The target was a HicA-like toxin: MARVKKFDLVELDKDGWFSAKVSGKFRGLVEKTGRSNYTLHLGKRDVTNFKTKKALETWLTEKWA

The starting binder was a nanobody, numbered here sequentially: QVQLVESGGGLVQPRGSLRLSCAASGFTDSILIMSWYRQAPGKEREMVSTILIFNDYANYSDSVKGRFTISRDNAKNTVYLHMNSLKPEDTAVYYCNAVLENGSPWGQGTQVTVSS

The two are predicted to dock like this:
């Protein structure tokens, strides 16, 4: 039985910014600009954009599955 | 806790240059983001520049793009703001900010005055 991966966006005390975690581990920083733009920063120049929080969650949890 | 100390402010002529420093101390391994903000008299505090600590990605407000550069020295837990082509409208108190998951401490500020 595969373990369920827990995705979490921890709201930071900087407007529009989040710490992205999978199963309690830091995986990147997220900037939300506007209603439908989540910019995920993973590493050196590794930037991926998503229109929804769910798309970001799916992508990130598959990467660290 | 994390403490921040800004330095390098002063009086400078238009089109001059200045380098601000922000030295971080304490539990600095938990810092995720460092930023420079500024506040002129009678105005709201505004973001100037931000750097993500884990990958050095940097961003700038439109008013300073092409003139200011944020950088850091990881070995010294220090972030710099390199200010070039300074204008009177850059006159403000400049504040350093660090963002952790559990807080966002501020420095005391350093005054930058660009004379006419």
């Amino acid at each position: 039985m595969a373990r369920v991966k827990k995705f979490d966006l921890v709201e930071l005390d900087k407007d529009g910014w989040f710490s992205a975690k999978v199963s309690g581990k830091f995986r990147g920083l997220v900037e939300k600009t506007g209603r439908s733009n989540y910019t995920l920063h993973l590493g050196k120049r590794d930037v991926t954009n998503f229109k929804t929080k769910k798309a970001l969650e799916t992508w990130l949890t598959e990467k660290w599955a | 806790q994390v403490q921040l100390v800004e330095s390098g402010g002063g009086l400078v002529q238009p089109r001059g240059s200045l380098r601000l420093s922000c030295a971080a101390s304490g539990f600095t391994d938990s810092i995720l983001i460092m930023s420079w903000y500024r506040q002129a008299p009678g105005k709201e505090r505004e973001m100037v520049s931000t750097i993500l600590i884990f990958n050095d990605y940097a961003n700038y407000s439109d008013s300073v793009k092409g003139r200011f550069t944020i950088s850091r020295d990881n070995a010294k837990n220090t972030v710099y703001l390199h200010m070039n082509s300074l204008k009177p409208e850059d006159t403000a108190v400049y504040y350093c900010n660090a963002v952790l998951e559990n807080g966002s401490p501020w420095g005391q500020g350093t005054q930058v005055t660009v004379s006419s």

All structures and outcomes below were computed rather than measured, and remain plausible but unverified predictions.

The first candidate carried F54Y+S104T; its predicted binding fell far below that of the starting baseline. Binder F54 had rested against target F26, L29, H41 and L42, while binder S104 had hydrogen-bonded to target D13. The candidate could not be placed reliably on the target, leaving no new contacts to explain the loss.

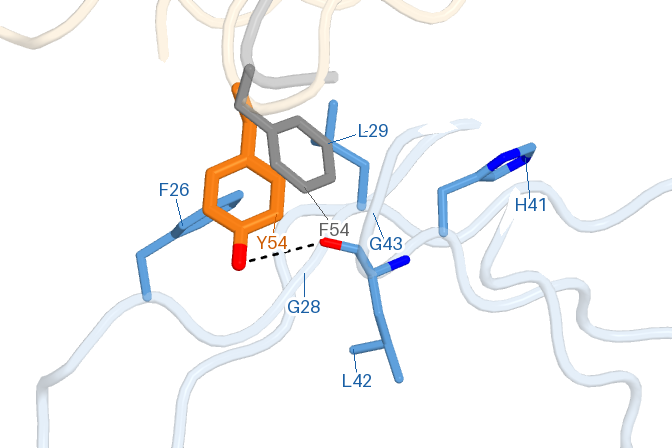
F54Y is shown with the old side chain in gray, the new one in orange, and target residues including F26, L29 and H41 in blue. Here and below, any dashes link polar atoms that lie close in one sampled model; the text counts only contacts that most of the models share.

Following S35T+N55S, the complex showed improved predicted binding, and this became the baseline. Binder T35 kept the hydrogen bond to target K14, although binder Y37 lost its own. Binder S55 gave up a hydrogen bond to the backbone of target G43 but reached target K44, and binder D56 formed a backbone-to-backbone hydrogen bond with that lysine. This pairing may have helped, though neither mutation was tested alone.

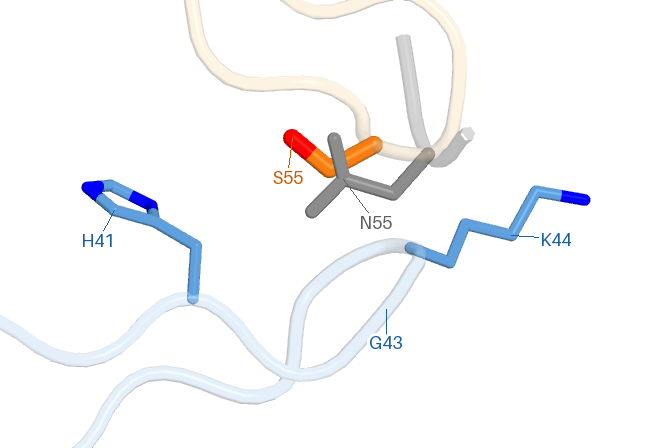
N55S is shown beside target H41, G43 and K44.

The binder with F54L+S104T was predicted to underperform the baseline by a wide margin. The smaller leucine no longer reached target L29 or H41, and binder S55 and D56 lost their hold on target K44. Binder T104 kept the bond to target D13, but S104T had now appeared in two poor candidates and could not be assumed harmless.

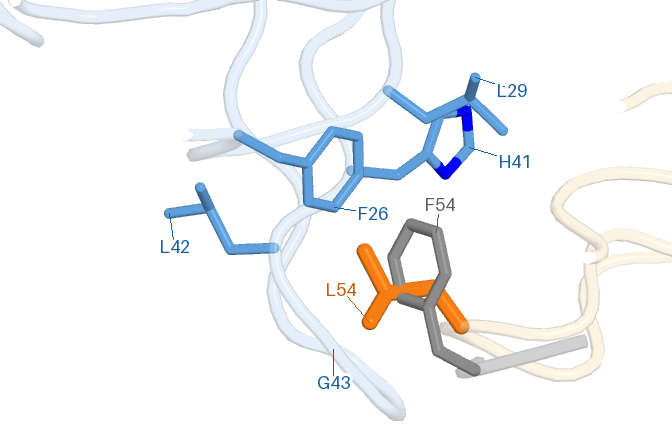
F54L is shown among target F26, L29, H41, L42 and G43.

The next candidate carried T35D; predicted binding was enhanced, and the mutation was kept. At this CDR1 position, a hydrogen bond to target K14 became a salt bridge. A negative carboxylate probably suited the positive lysine better than a neutral hydroxyl had.

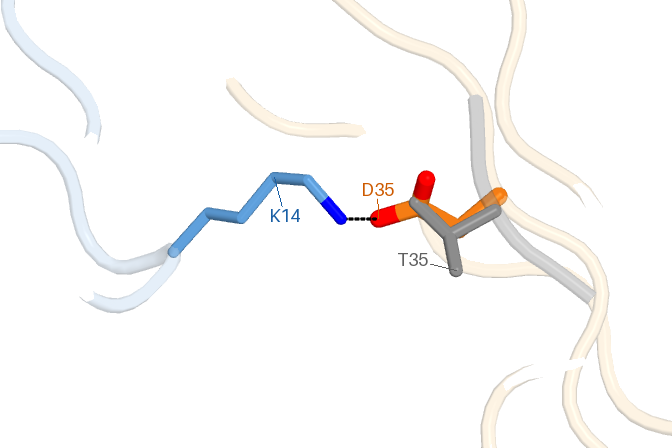
T35D is shown beside target K14.

Following T50P, modelled binding was severely impaired. Binder T50, in CDR2, had also hydrogen-bonded to target K14, whereas proline only grazed it. Proline has no hydroxyl and restricts the backbone, so both lost bonding and local strain were plausible causes.

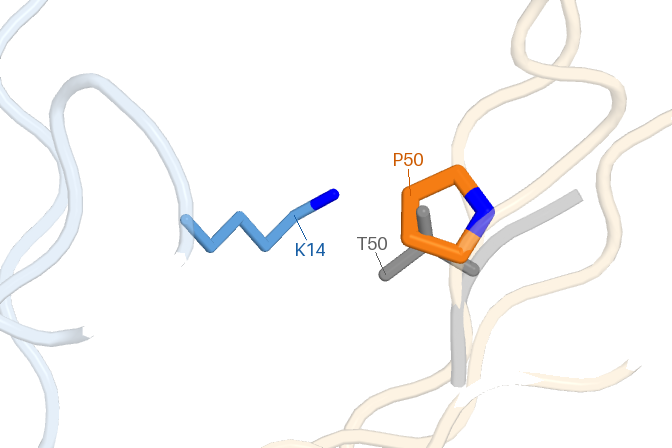
T50P is shown with target K14.

The binder with L52G+L100M fell far short of the baseline in predicted binding. Binder L52 had covered target W17, L29 and H41, while binder L100 had only brushed target L12. No reliable arrangement of the complex emerged, but removing a side chain from that largely hydrophobic patch seemed the likelier cause.

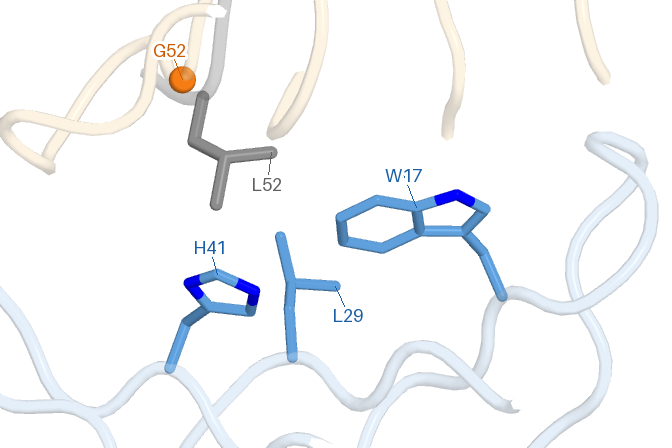
L52G is shown near target W17, L29 and H41, with the candidate laid onto the baseline's pose.

Another candidate carried I33L; predicted binding was diminished. This CDR1 residue still met target K14 and W17 but lost L29, and a new hydrogen bond from binder Y57 to target E31 did not compensate. Because the two side chains are the same size, the position of the branch probably mattered.

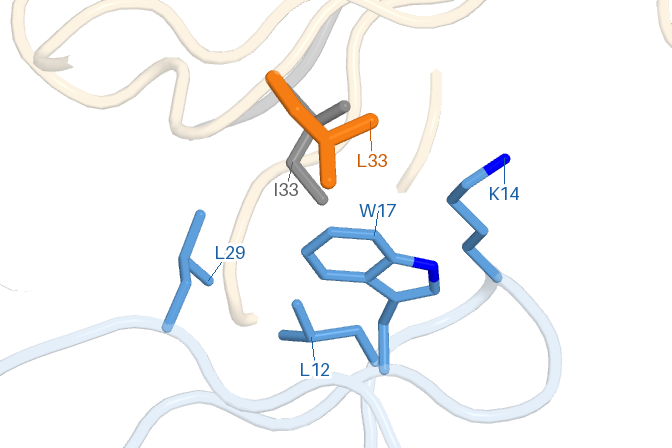
I33L is shown among target L12, K14, W17 and L29.

Following E101K, the complex showed weaker predicted binding. Binder E101, in CDR3, had made a hydrogen bond to target S19 and a salt bridge to target K21. Lysine kept neither, and its positive charge was presumably unwelcome near another lysine.

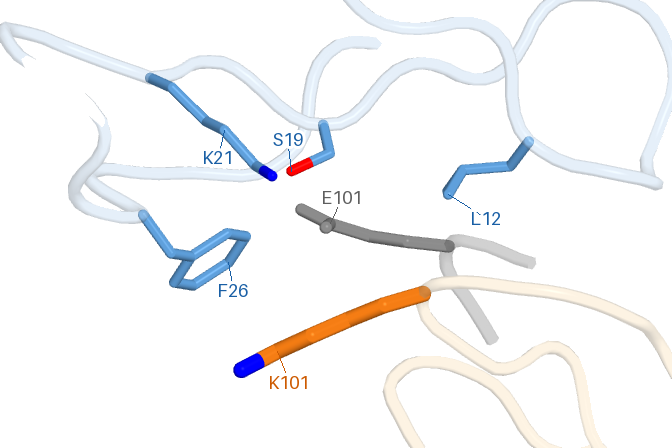
E101K is shown with target L12, S19, K21 and F26.

The binder with D35G+Y57A was predicted to underperform the baseline. Both shortened residues lost steady contact, removing the salt bridge to target K14 and the aromatic packing against target W17 and H41. Binder Y37 replaced T50 as a hydrogen-bond partner of target K14, and the backbone pairing with target K44 disappeared. The cost could not be divided between the mutations.

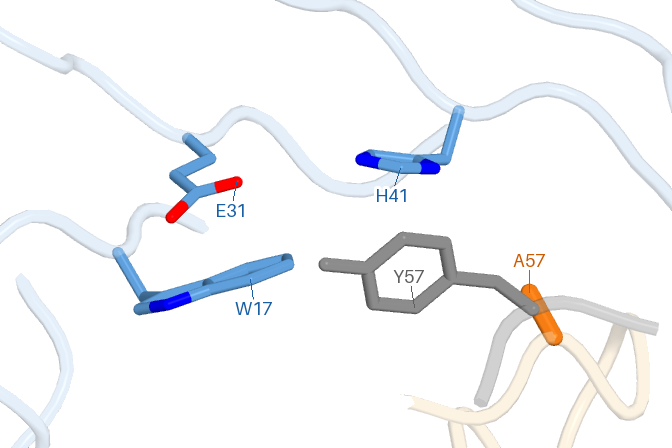
Y57A is shown beside target W17, E31 and H41.

The next candidate carried D35S+S55T; predicted binding declined. Serine scarcely reached target K14, so the salt bridge was lost again. Binder T55 lay against target G43 instead of K44, and neighboring D56 lost both its backbone bond to target K44 and a salt bridge to target R45. Either mutation could have been responsible.

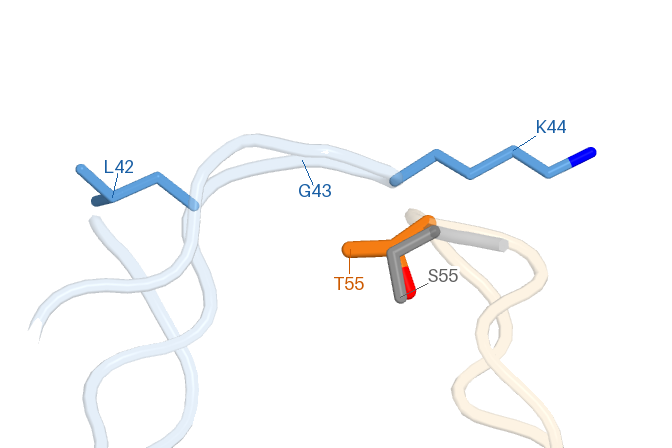
S55T is shown near target L42, G43 and K44.

Following D56S+S104P, computed binding was greatly impaired. Binder S56 made only glancing contact with target K44 and R45, losing the backbone bond and the salt bridge. Binder P104 still touched target D13 but no longer hydrogen-bonded to it. Losing polar contacts to two target loops at once probably contributed to the large drop.

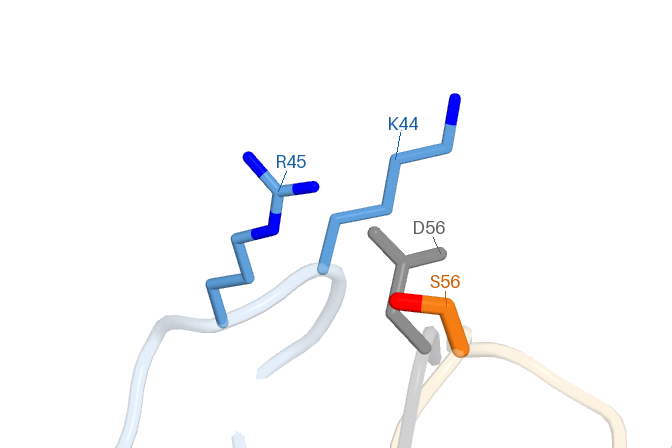
D56S is shown beside target K44 and R45.

The binder with L52I+L100M was predicted to outbind the baseline, and both mutations were carried forward. Binder I52 covered target W17, L29 and H41 as leucine had, and binder M100 remained at the fringe of target L12. Binder Y57 gained a hydrogen bond to target E31, but that had also happened with I33L, so the contacts did not fully explain the gain. The tolerance of M100 here did point to glycine as the problem in L52G+L100M.

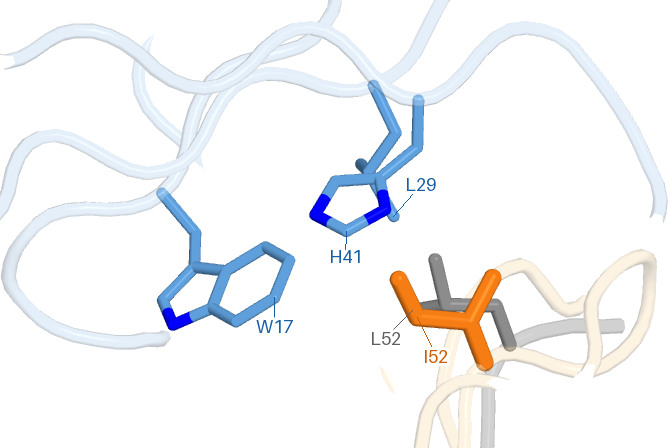
L52I is shown against target W17, L29 and H41.

A further candidate carried D35S+S55N; predicted binding was sharply diminished. Restoring these starting residues brought back the hydrogen bonds from binder Y37 to target K14 and from binder N55 to target G43. It also removed the salt bridge to target K14 and the backbone bonds that binder F54 and D56 had made with target K44, which appeared to be the more valuable set.

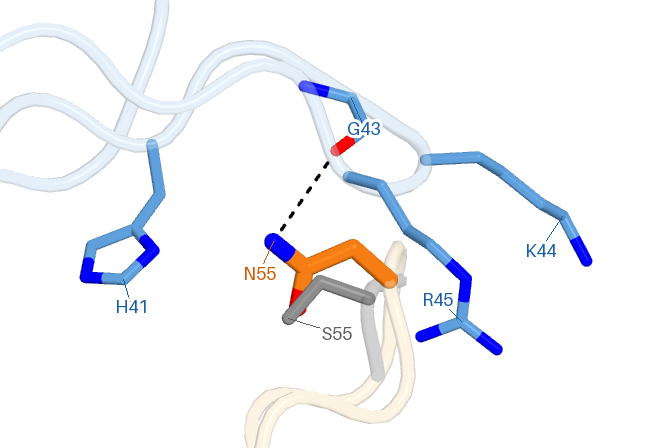
S55N is shown with target H41, G43, K44 and R45.

Following F54D+E101Y, the complex showed much poorer predicted binding. Binder D54 kept the backbone bond to target K44 but lost all of the ring's packing, and its charge was probably a poor match for that mostly nonpolar surface. Binder Y101 lay against target S19, K21 and F26 without glutamate's hydrogen bond or salt bridge. Both mutations may have contributed.

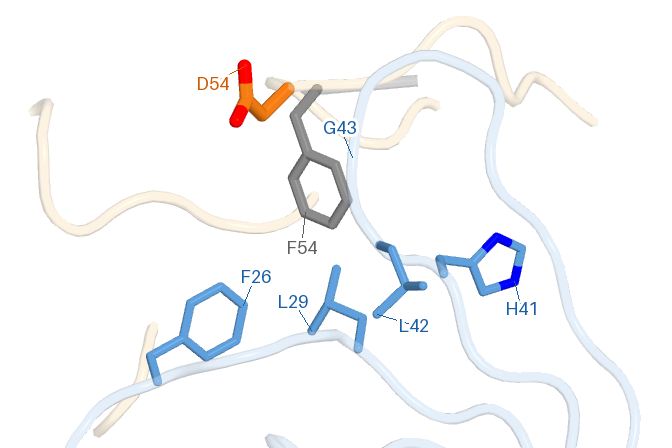
F54D is shown among target F26, L29, H41, L42 and G43.

The binder with D56Y+V99Y trailed the baseline in predicted binding. It docked differently, with binder Y56 making no lasting contact and binder Y99 meeting target F26, whereas valine had met target L12 and K14. The bulky rings may not have fitted the earlier arrangement.

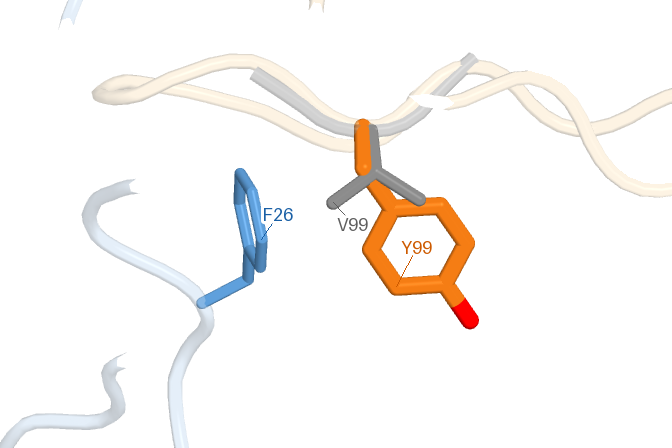
V99Y is shown near target F26, with the baseline binder laid onto the new pose.

The next candidate carried F54Y alone; predicted binding was roughly preserved, and the baseline stayed in place. Tyrosine kept its packing with target F26, L29 and G43 and added hydrogen bonds to the backbone of target L29 and H41. These perhaps offset the lost packing with target H41 and L42, the lost backbone bond to target K44, and the lost bond from binder T50 to target K14. The result cast further suspicion on S104T in the first candidate, although the baseline had since changed.

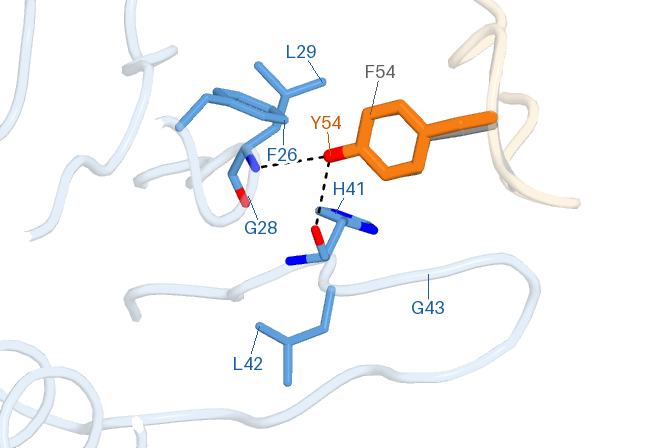
F54Y is shown with target residues including F26, L29, H41 and G43.

The best design was the one reached with L52I+L100M. It differed from the start by S35D+L52I+N55S+L100M, had a confidently modelled interface, and was predicted to bind far better.

Its sequence was: QVQLVESGGGLVQPRGSLRLSCAASGFTDSILIMDWYRQAPGKEREMVSTIIIFSDYANYSDSVKGRFTISRDNAKNTVYLHMNSLKPEDTAVYYCNAVMENGSPWGQGTQVTVSS

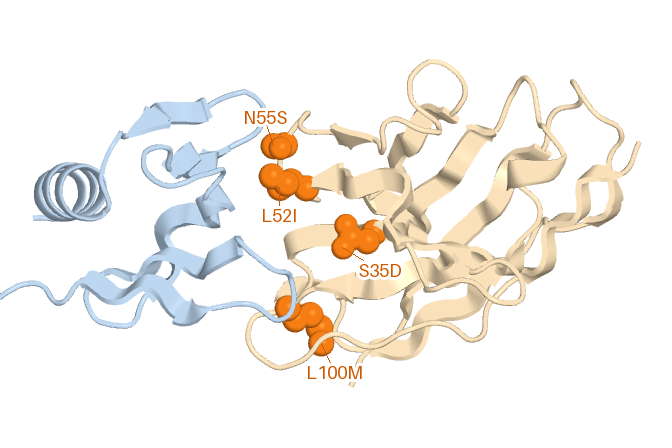
The whole final complex is shown with the target in pale blue, the binder in pale orange, and side chains that differ from the start as orange spheres.

Overall, the predictions favored a binder that combined hydrophobic packing with acidic partners for the target's positive charges. Binder D35, D56 and E101 paired with target K14, R45 and K21, respectively. Binder I33 and I52 supplied branched nonpolar side chains over target W17 and L29, supported by binder L32, Y57 and V99, while position 54 did best with phenylalanine or tyrosine against target F26 and L29. A small serine at binder position 55 accompanied backbone pairing with target K44, and binder T50 and S104 offered hydrogen bonds to target K14 and D13.

The predictions argued against leucine at binder position 33, proline at 50 and lysine at 101. Less certainly, because these mutations came in pairs, they also disfavored removing the acids at 35 or 56, shrinking 52, 54 or 57, enlarging 55 or 99, and replacing the serine at 104.